A nanobody against an Actinoplanes DUF2867 protein

The binder covers a helical stretch and the neighboring proline-rich loop of a DUF2867 domain-containing protein from Actinoplanes. This surface mixes charged side chains with exposed hydrophobic ones. All structures and binding effects described here are computed, and however reasonable they look, none has been measured.

Target sequence: MTTVSEIDPAPALVTLADLTPVHYRESFTLPITSPSSALPITSPSSASPITSTSGVGPARTAEQWARLVLERAPWKARAQMLTAWTLLGIPLAPPWSRTQVLGWRIVRNTPAAIVLESRAALGITARLVFHTSGTHLTQVMLVRYDHRPGRLVWSRLAPGHRRFIRSLLSRL

Starting nanobody: EVQLVESGGGLVQAGESLRLSCAASGSISSSLVAGWYRQPPGKQREGVAAIFSDGEAGYAESVKGRFAISKANAKNTVYLQMNSLRPEDTAVYYCKVISRYGPYWGQGTQVTVSS

Predicted complex (target, then binder):
């Protein structure tokens, strides 16, 4: 059974997110099963030498994990996210653009980590990080209040957001 | 600004079909999601079906296999085909489109399914 744990955000991921100052932070982590690097029946493969043979399913990149969590969420959850974000005045990226995940702009993308950004008109800038170690998927949410209403708004939304993101991650 | 107008509602017998249409005054090809919600008598509005920008659709469990959502971008129209209607499908049905600029709702169309 997969258990989602709330943790303190790792300092390296906070630095990677590159948001200054950080007024709010949350982080969750869960164990993941990497795709097998060998087939149940075999491996190997023509090219295989070894690692990327045939039978090897590559581990998911951080981007692939972010899309699984967000874009493959249940349809009601995706509609709720898009409704909430557009009501907050977030200028979501077009869905056909490849430089976004569910409307959030990609600001950093490596195999191990992806950083997404949104800016809400009500005075909130958020950075959402997904990091994979191969054995764990870690999500970090960092928020900066750009204006006084942003603090008030986020303080009311944050508890629900923590429950919502835990629910999304637990479906993995 | 996008205006949404639903049509196709009415009174039908259980087991019959209806097709709802939602005509948009502007392009829906750039919409993030379009869908249908319903409000049964005395109950809260609930999601029925949605179609996302990539064409994937989602349905409430109570309507899976009976309802089908589709979108015709060239006509700026979202459809809900409702087959095998049941009395519990009686509700006001609302179209909703979420663009990059916000959600928009239609005025609603009544569907009544008699036994």
């Amino acid at each position: 059974m997969t258990t989602v744990s709330e943790i303190d955000p790792a300092p390296a991921l906070v630095t990677l997110a590159d948001l200054t100052p950080v007024h709010y932070r949350e982080s969750f982590t869960l164990p993941i099963t990497s795709p097998s690097s060998a087939l149940p029946i075999t491996s190997p493969s023509s090219a295989s030498p070894i690692t990327s043979t045939s039978g090897v399913g590559p581990a998911r990149t951080a981007e692939q994990w972010a899309r699984l969590v967000l874009e493959r969420a249940p349809w009601k959850a995706r509609a709720q996210m898009l409704t909430a974000w557009t009501l907050l005045g977030i200028p979501l990226a077009p869905p056909w653009s490849r430089t976004q995940v569910l409307g959030w702009r990609i600001v950093r993308n490596t195999p191990a980590a992806i950083v997404l950004e949104s800016r809400a008109a009500l005075g909130i800038t958020a950075r959402l990080v997904f990091h994979t170690s191969g054995t764990h998927l870690t999500q970090v949410m960092l928020v900066r209040y750009d204006h006084r209403p942003g603090r008030l708004v986020w303080s009311r939304l944050a508890p629900g957001h923590r429950r919502f993101i835990r629910s999304l991650l637990s479906r993995l | 600004e996008v205006q949404l107008v639903e049509s196709g509602g009415g009174l039908v017998q259980a087991g019959e079909s209806l097709r709802l249409s939602c005509a948009a005054s502007g392009s829906i090809s750039s919409s993030l999601v379009a869908g249908w919600y319903r409000q049964p008598p005395g109950k809260q509005r609930e999601g029925v079906a949605a179609i996302f920008s990539d064409g994937e659709a989602g349905y409430a469990e109570s309507v899976k296999g009976r309802f089908a959502i589709s979108k015709a971008n060239a006509k700026n129209t979202v459809y809900l085909q409702m087959n095998s209607l049941r009395p519990e499908d009686t509700a006001v049905y609302y179209c909703k489109v979420i663009s990059r600029y916000g959600p928009y709702w239609g005025q609603g169309t009544q569907v009544t399914v008699s036994s």

Residues are numbered sequentially along each chain, without an antibody numbering scheme. Every mutation is in the nanobody, and each candidate is built on and compared with the working design, the best one so far.

1. What does Glu56Asp, a shortening in CDR2, do to the starting design? Prediction: the effect is large and positive. Glu56 forms a salt bridge with target Arg72, whereas Asp56 pairs with Arg78. Binder Ser30 also gains contact with target Trp96, and binder Val33 with Leu82. The shorter acid may let the nanobody settle closer. This becomes the working design.

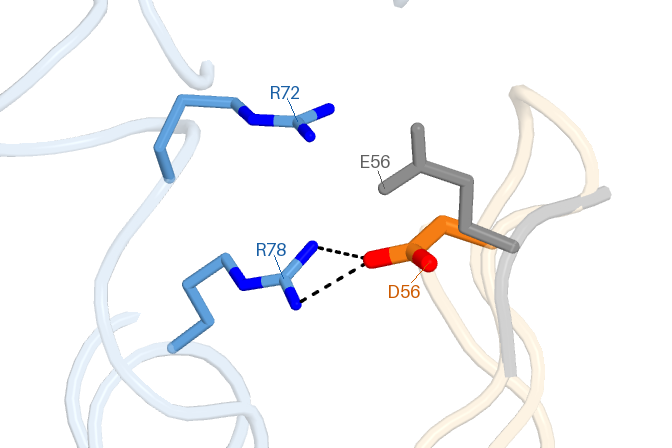
Glu56Asp beside target Arg72 and Arg78, with the old side chain gray, the new one orange and target residues blue. Each close-up shows one of several predicted models, with close polar atoms joined by dashes; some don't hold up in repeat predictions, and the text doesn't count them.

2. How does Leu32Glu in CDR1 fare? Prediction: it is a far poorer binder. Both side chains lie against target Leu82, Leu92 and Pro95. The likely cost is burying a charge among nonpolar groups that cannot replace the water around it. Leu32 stays.

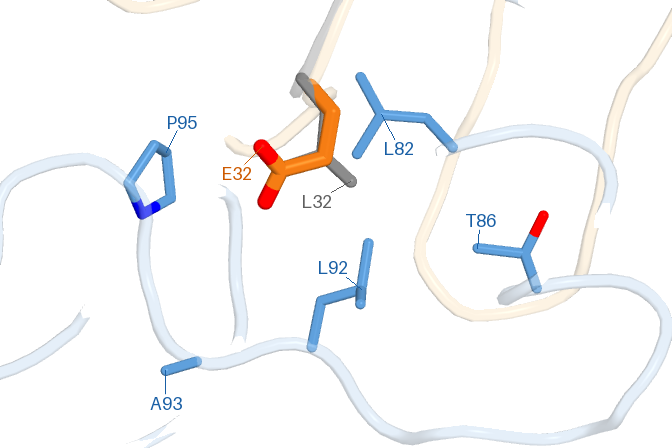
Leu32Glu with target Leu82, Thr86, Leu92, Ala93 and Pro95.

3. What follows from Phe52Val + Tyr59Ala, both in CDR2? Prediction: binding weakens greatly, and no reliable complex emerges. In the working design, Phe52 rests on target Trp75, Arg78 and Leu82, and Tyr59 makes a backbone hydrogen bond to Trp75. Losing two rings probably strips away support here, though the blame cannot be divided.

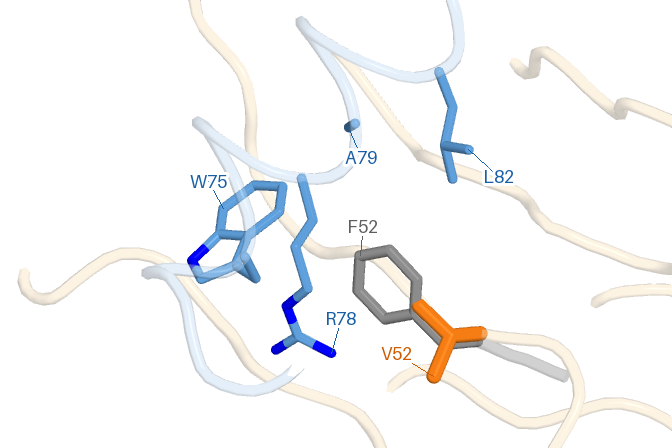
Phe52Val, laid onto the earlier design's pose, with target Trp75, Arg78, Ala79 and Leu82.

4. What about Asp56Glu + Lys96Thr, in CDR2 and CDR3? Prediction: the effect is strongly negative, and the binder's placement becomes uncertain. The pair alters both the acid that meets target Arg78 and the lysine that hydrogen-bonds to Thr83. Glu56 is already the less favored option, and threonine may be too short to stand in for lysine.

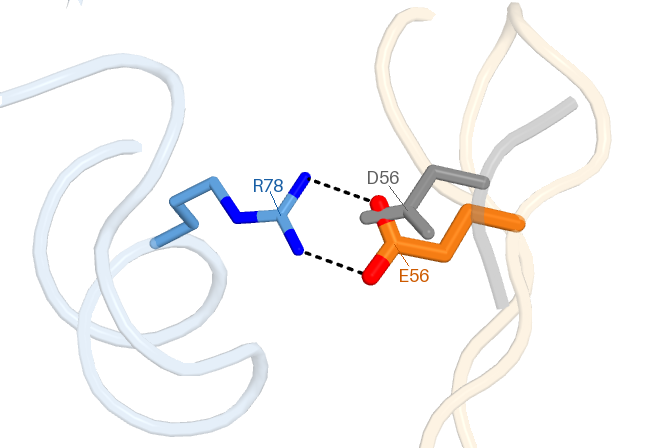
Asp56Glu with target Arg78.

5. Where does Arg100Gly in CDR3 lead? Prediction: to a much poorer binder. Arg100 hydrogen-bonds to the backbone of target Leu92 and lies against Pro94. Glycine bonds to Leu92 through its own backbone but loses the proline, and binder Phe52 leaves Leu82. A backbone bond apparently cannot replace the long side chain.

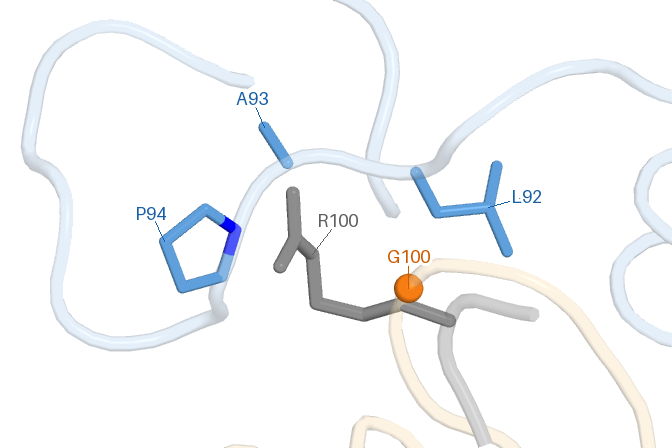
Arg100Gly with target Leu92, Ala93 and Pro94.

6. How does the CDR2 pair Asp56Phe + Tyr59Phe compare? Prediction: it weakens binding sharply, leaving no dependable binding geometry. Phenylalanine at 56 cannot form the salt bridge to target Arg78, while at 59 it removes only a hydroxyl. The lost charge is the likelier cause, but this candidate alone cannot show that.

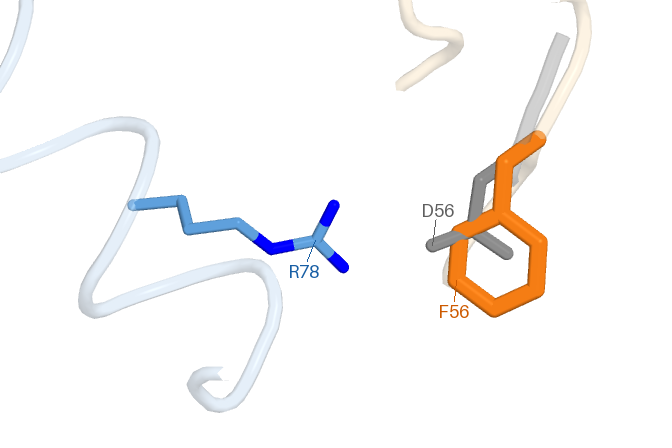
Asp56Phe, laid onto the earlier design's pose, with target Arg78.

7. What does one added methyl group, Gly58Ala in CDR2, do? Prediction: the effect is large and negative, with no trustworthy complex. Gly58 only grazes target Trp75, so there is little contact to lose. There may be no room for a side chain, or the backbone may need a shape that glycine adopts most easily.

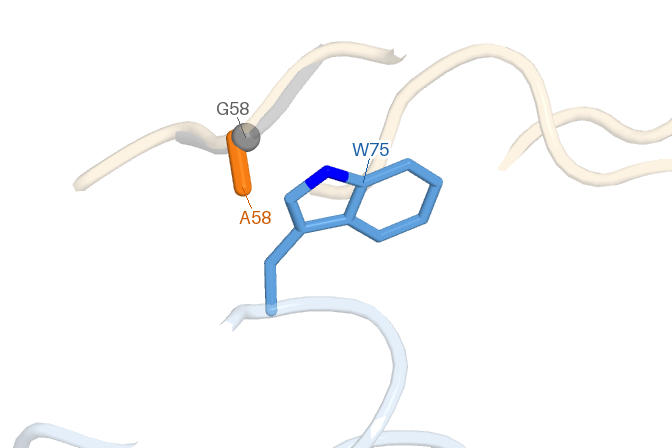
Gly58Ala, laid onto the earlier design's pose, with target Trp75.

8. How does Arg100Tyr in CDR3 do? Prediction: this candidate binds far more weakly. Tyrosine leans on target Leu92 but gives up arginine's hydrogen bond to that residue's backbone and its contact with Pro94. Together with the glycine result, this suggests that the loop suits a long, flexible hydrogen-bond donor.

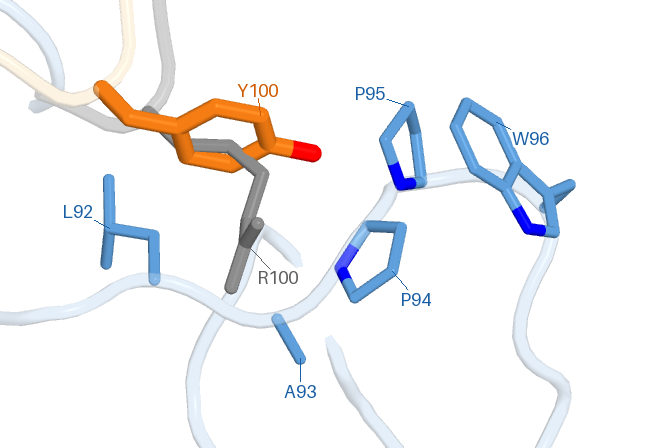
Arg100Tyr with target Leu92, Ala93, Pro94, Pro95 and Trp96.

9. What comes of Phe52Asp in CDR2? Prediction: a much poorer binder, whose position on the target is unclear. An acid could in principle pair with target Arg78, but Phe52 also covers Trp75 and Leu82. Hydrophobic coverage seems to matter more here than a possible charge pair.

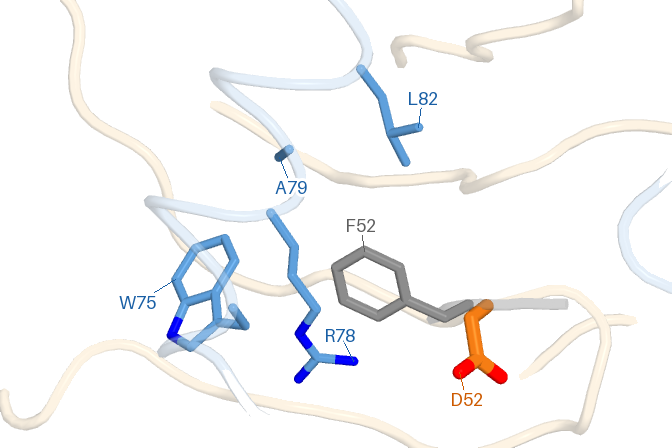
Phe52Asp, laid onto the earlier design's pose, with target Trp75, Arg78, Ala79 and Leu82.

10. Does Val33Ile in CDR1 make a difference? Prediction: it weakens binding substantially. Isoleucine keeps valine's contact with target Leu82 and adds Ala79, but binder Phe52 loses its hold on Leu82. A larger branched side chain may crowd the neighboring ring, so an extra contact need not be a gain.

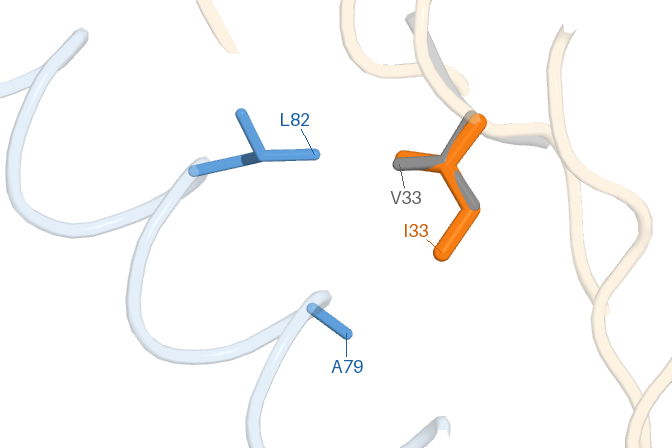
Val33Ile with target Ala79 and Leu82.

11. What does Tyr59Phe in CDR2 do alone? Prediction: binding is about the same. The backbone hydrogen bond to target Trp75 survives without the hydroxyl, although binder Ser30 and Val33 lose touch with Trp96 and Leu82, respectively. This points to Asp56Phe as the main problem in candidate 6. The working design keeps Tyr59.

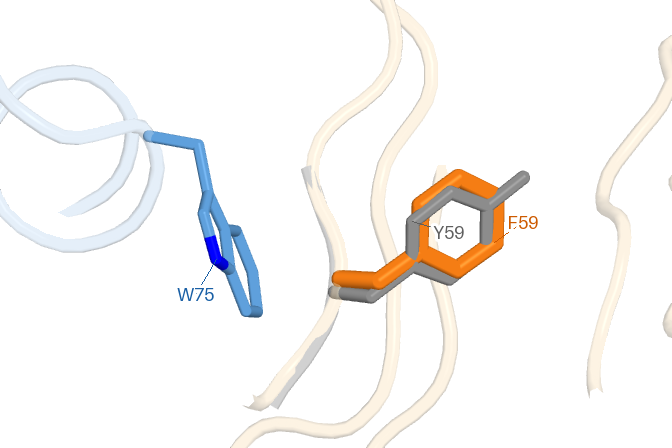
Tyr59Phe with target Trp75.

12. What is the effect of Gly102Glu in CDR3? Prediction: it is negative. Either residue merely brushes target Thr86, and binder Arg100 even gains a hydrogen bond between its backbone and that of Leu92. These contacts do not explain the decline. Gly102 is retained.

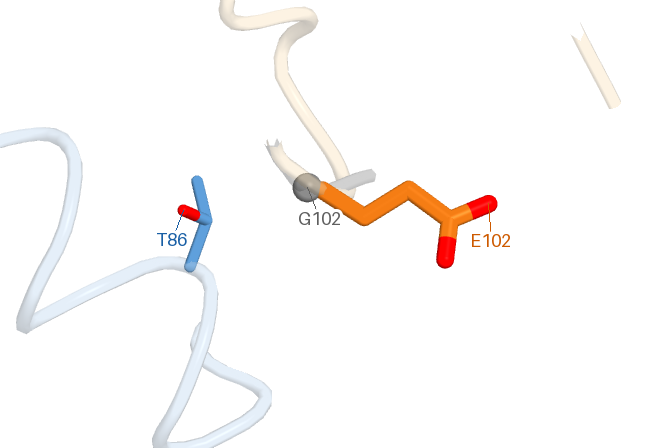
Gly102Glu with target Thr86.

13. How about Gly58Arg in CDR2? Prediction: binding is far weaker, and the complex cannot be placed with confidence. Arginine replaces a residue that scarcely meets target Trp75. Since small alanine is also disfavored, the simplest inference is a need for glycine itself, beyond any problem of charge.

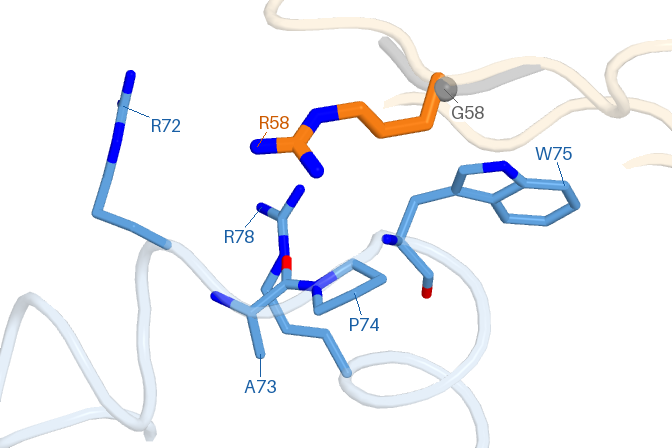
Gly58Arg, laid onto the earlier design's pose, with target Arg72, Ala73, Pro74, Trp75 and Arg78.

14. What does Val33Met in CDR1 bring? Prediction: it strengthens binding greatly. The side chain trades target Leu82 for Ala79, and binder Phe52 stays on Leu82. Unbranched, flexible methionine can probably reach the helix without the crowding suspected for isoleucine. Met33 joins Asp56 in the working design.

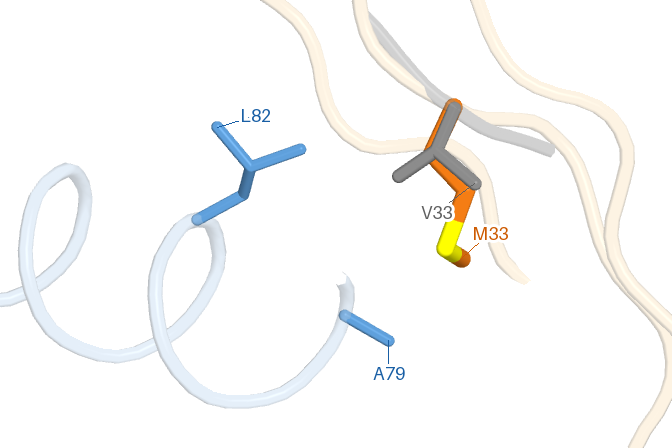
Val33Met with target Ala79 and Leu82.

15. How do Ser53Gly + Gly102Arg, in CDR2 and CDR3, act together? Prediction: they give a better binder. Position 53 nearly loses target Pro95, and 102 still only skims Thr86. Binder Tyr101 gains Pro91 and Arg100 adds a backbone bond to Leu92, while binder Ser30 leaves Trp96, Pro103 leaves Thr83, and Asp54 nears the like-charged target Glu71. The nanobody may sit slightly differently, but neither mutation can be credited alone. Both are carried forward.

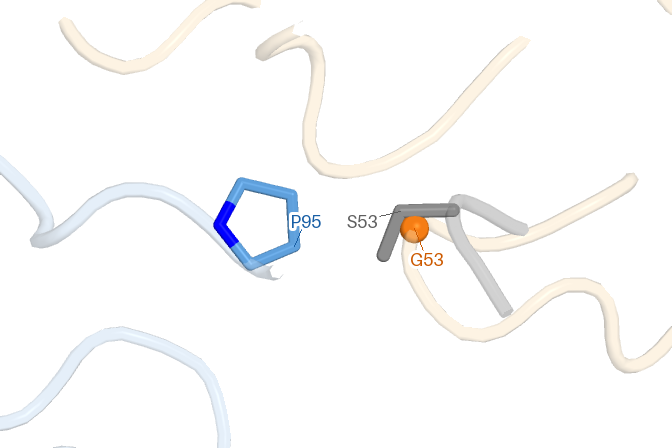
Ser53Gly with target Pro95.

16. What changes with Tyr59Glu + Arg102Tyr, in CDR2 and CDR3? Prediction: binding hardly shifts. Glu59 loses the backbone hydrogen bond to target Trp75, while Tyr102 settles against Leu87 and binder Ser30 hydrogen-bonds to Trp96. Gains and losses may cancel, or each may be small. Neither mutation is kept.

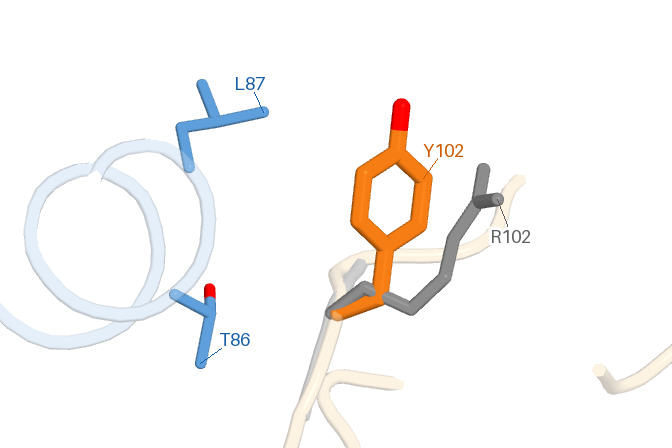
Arg102Tyr with target Thr86 and Leu87.

17. How does Leu32Tyr + Gly53Ser, in CDR1 and CDR2, turn out? Prediction: the effect is roughly neutral. Tyr32 keeps target Leu82 and Leu92, adds Ala93, Pro95, Leu102 and Gly103, and hydrogen-bonds to Gln100 and the backbones of Ala93 and Gly103. Ser53 regains Pro95, binder Arg100 reaches Ala93 and Pro95, and Asp54 moves away from target Glu71. The contacts do not explain why this richer interface brings no gain. The working design stands.

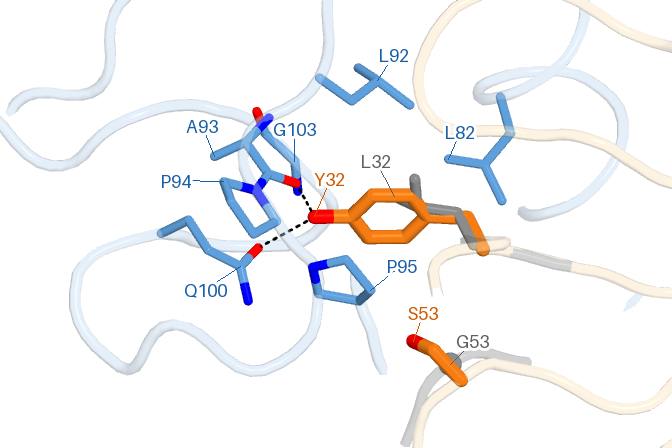
Leu32Tyr + Gly53Ser with target Leu82, Leu92, Ala93, Pro94, Pro95, Gln100 and Gly103.

The best design overall is candidate 15, carrying Val33Met + Ser53Gly + Glu56Asp + Gly102Arg. It is a far better predicted binder than the start, and its interface is modelled with confidence.

Final nanobody: EVQLVESGGGLVQAGESLRLSCAASGSISSSLMAGWYRQPPGKQREGVAAIFGDGDAGYAESVKGRFAISKANAKNTVYLQMNSLRPEDTAVYYCKVISRYRPYWGQGTQVTVSS

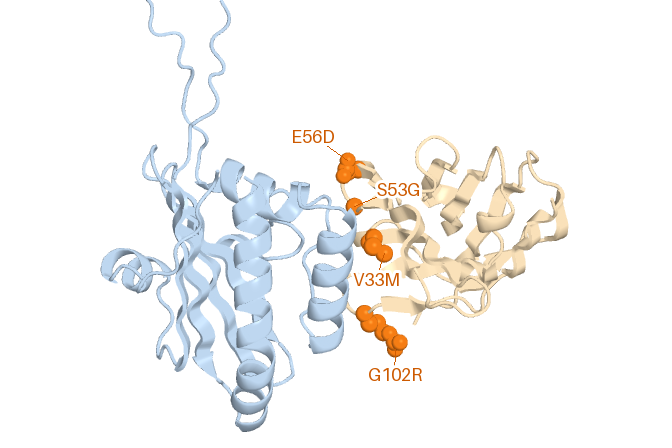
The whole final complex, with the target pale blue, the binder pale orange and side chains that differ from the start as orange spheres.

What does this target want from a binder? On the helix, the predictions favor an aromatic ring at binder position 52, covering target Trp75, Arg78 and Leu82, and a flexible hydrophobic methionine at 33, against Ala79. They favor a short acid at 56, which in the final model bridges both Arg72 and Arg78, and glycine at 58. Binder Lys96 hydrogen-bonds to target Thr83, and binder Ile98 and Pro103 cover the helix from Leu82 to Leu87, though none of these three is tested alone.

At the proline-rich loop, the predictions favor an uncharged, largely hydrophobic residue at binder position 32 and arginine at 100, holding target Leu92 and Pro94. Position 59 appears more tolerant. They disfavor acids at 32, 52 and 102, isoleucine at 33, glycine or tyrosine at 100, and added side chains at 58. More contacts alone are no assurance of stronger predicted binding.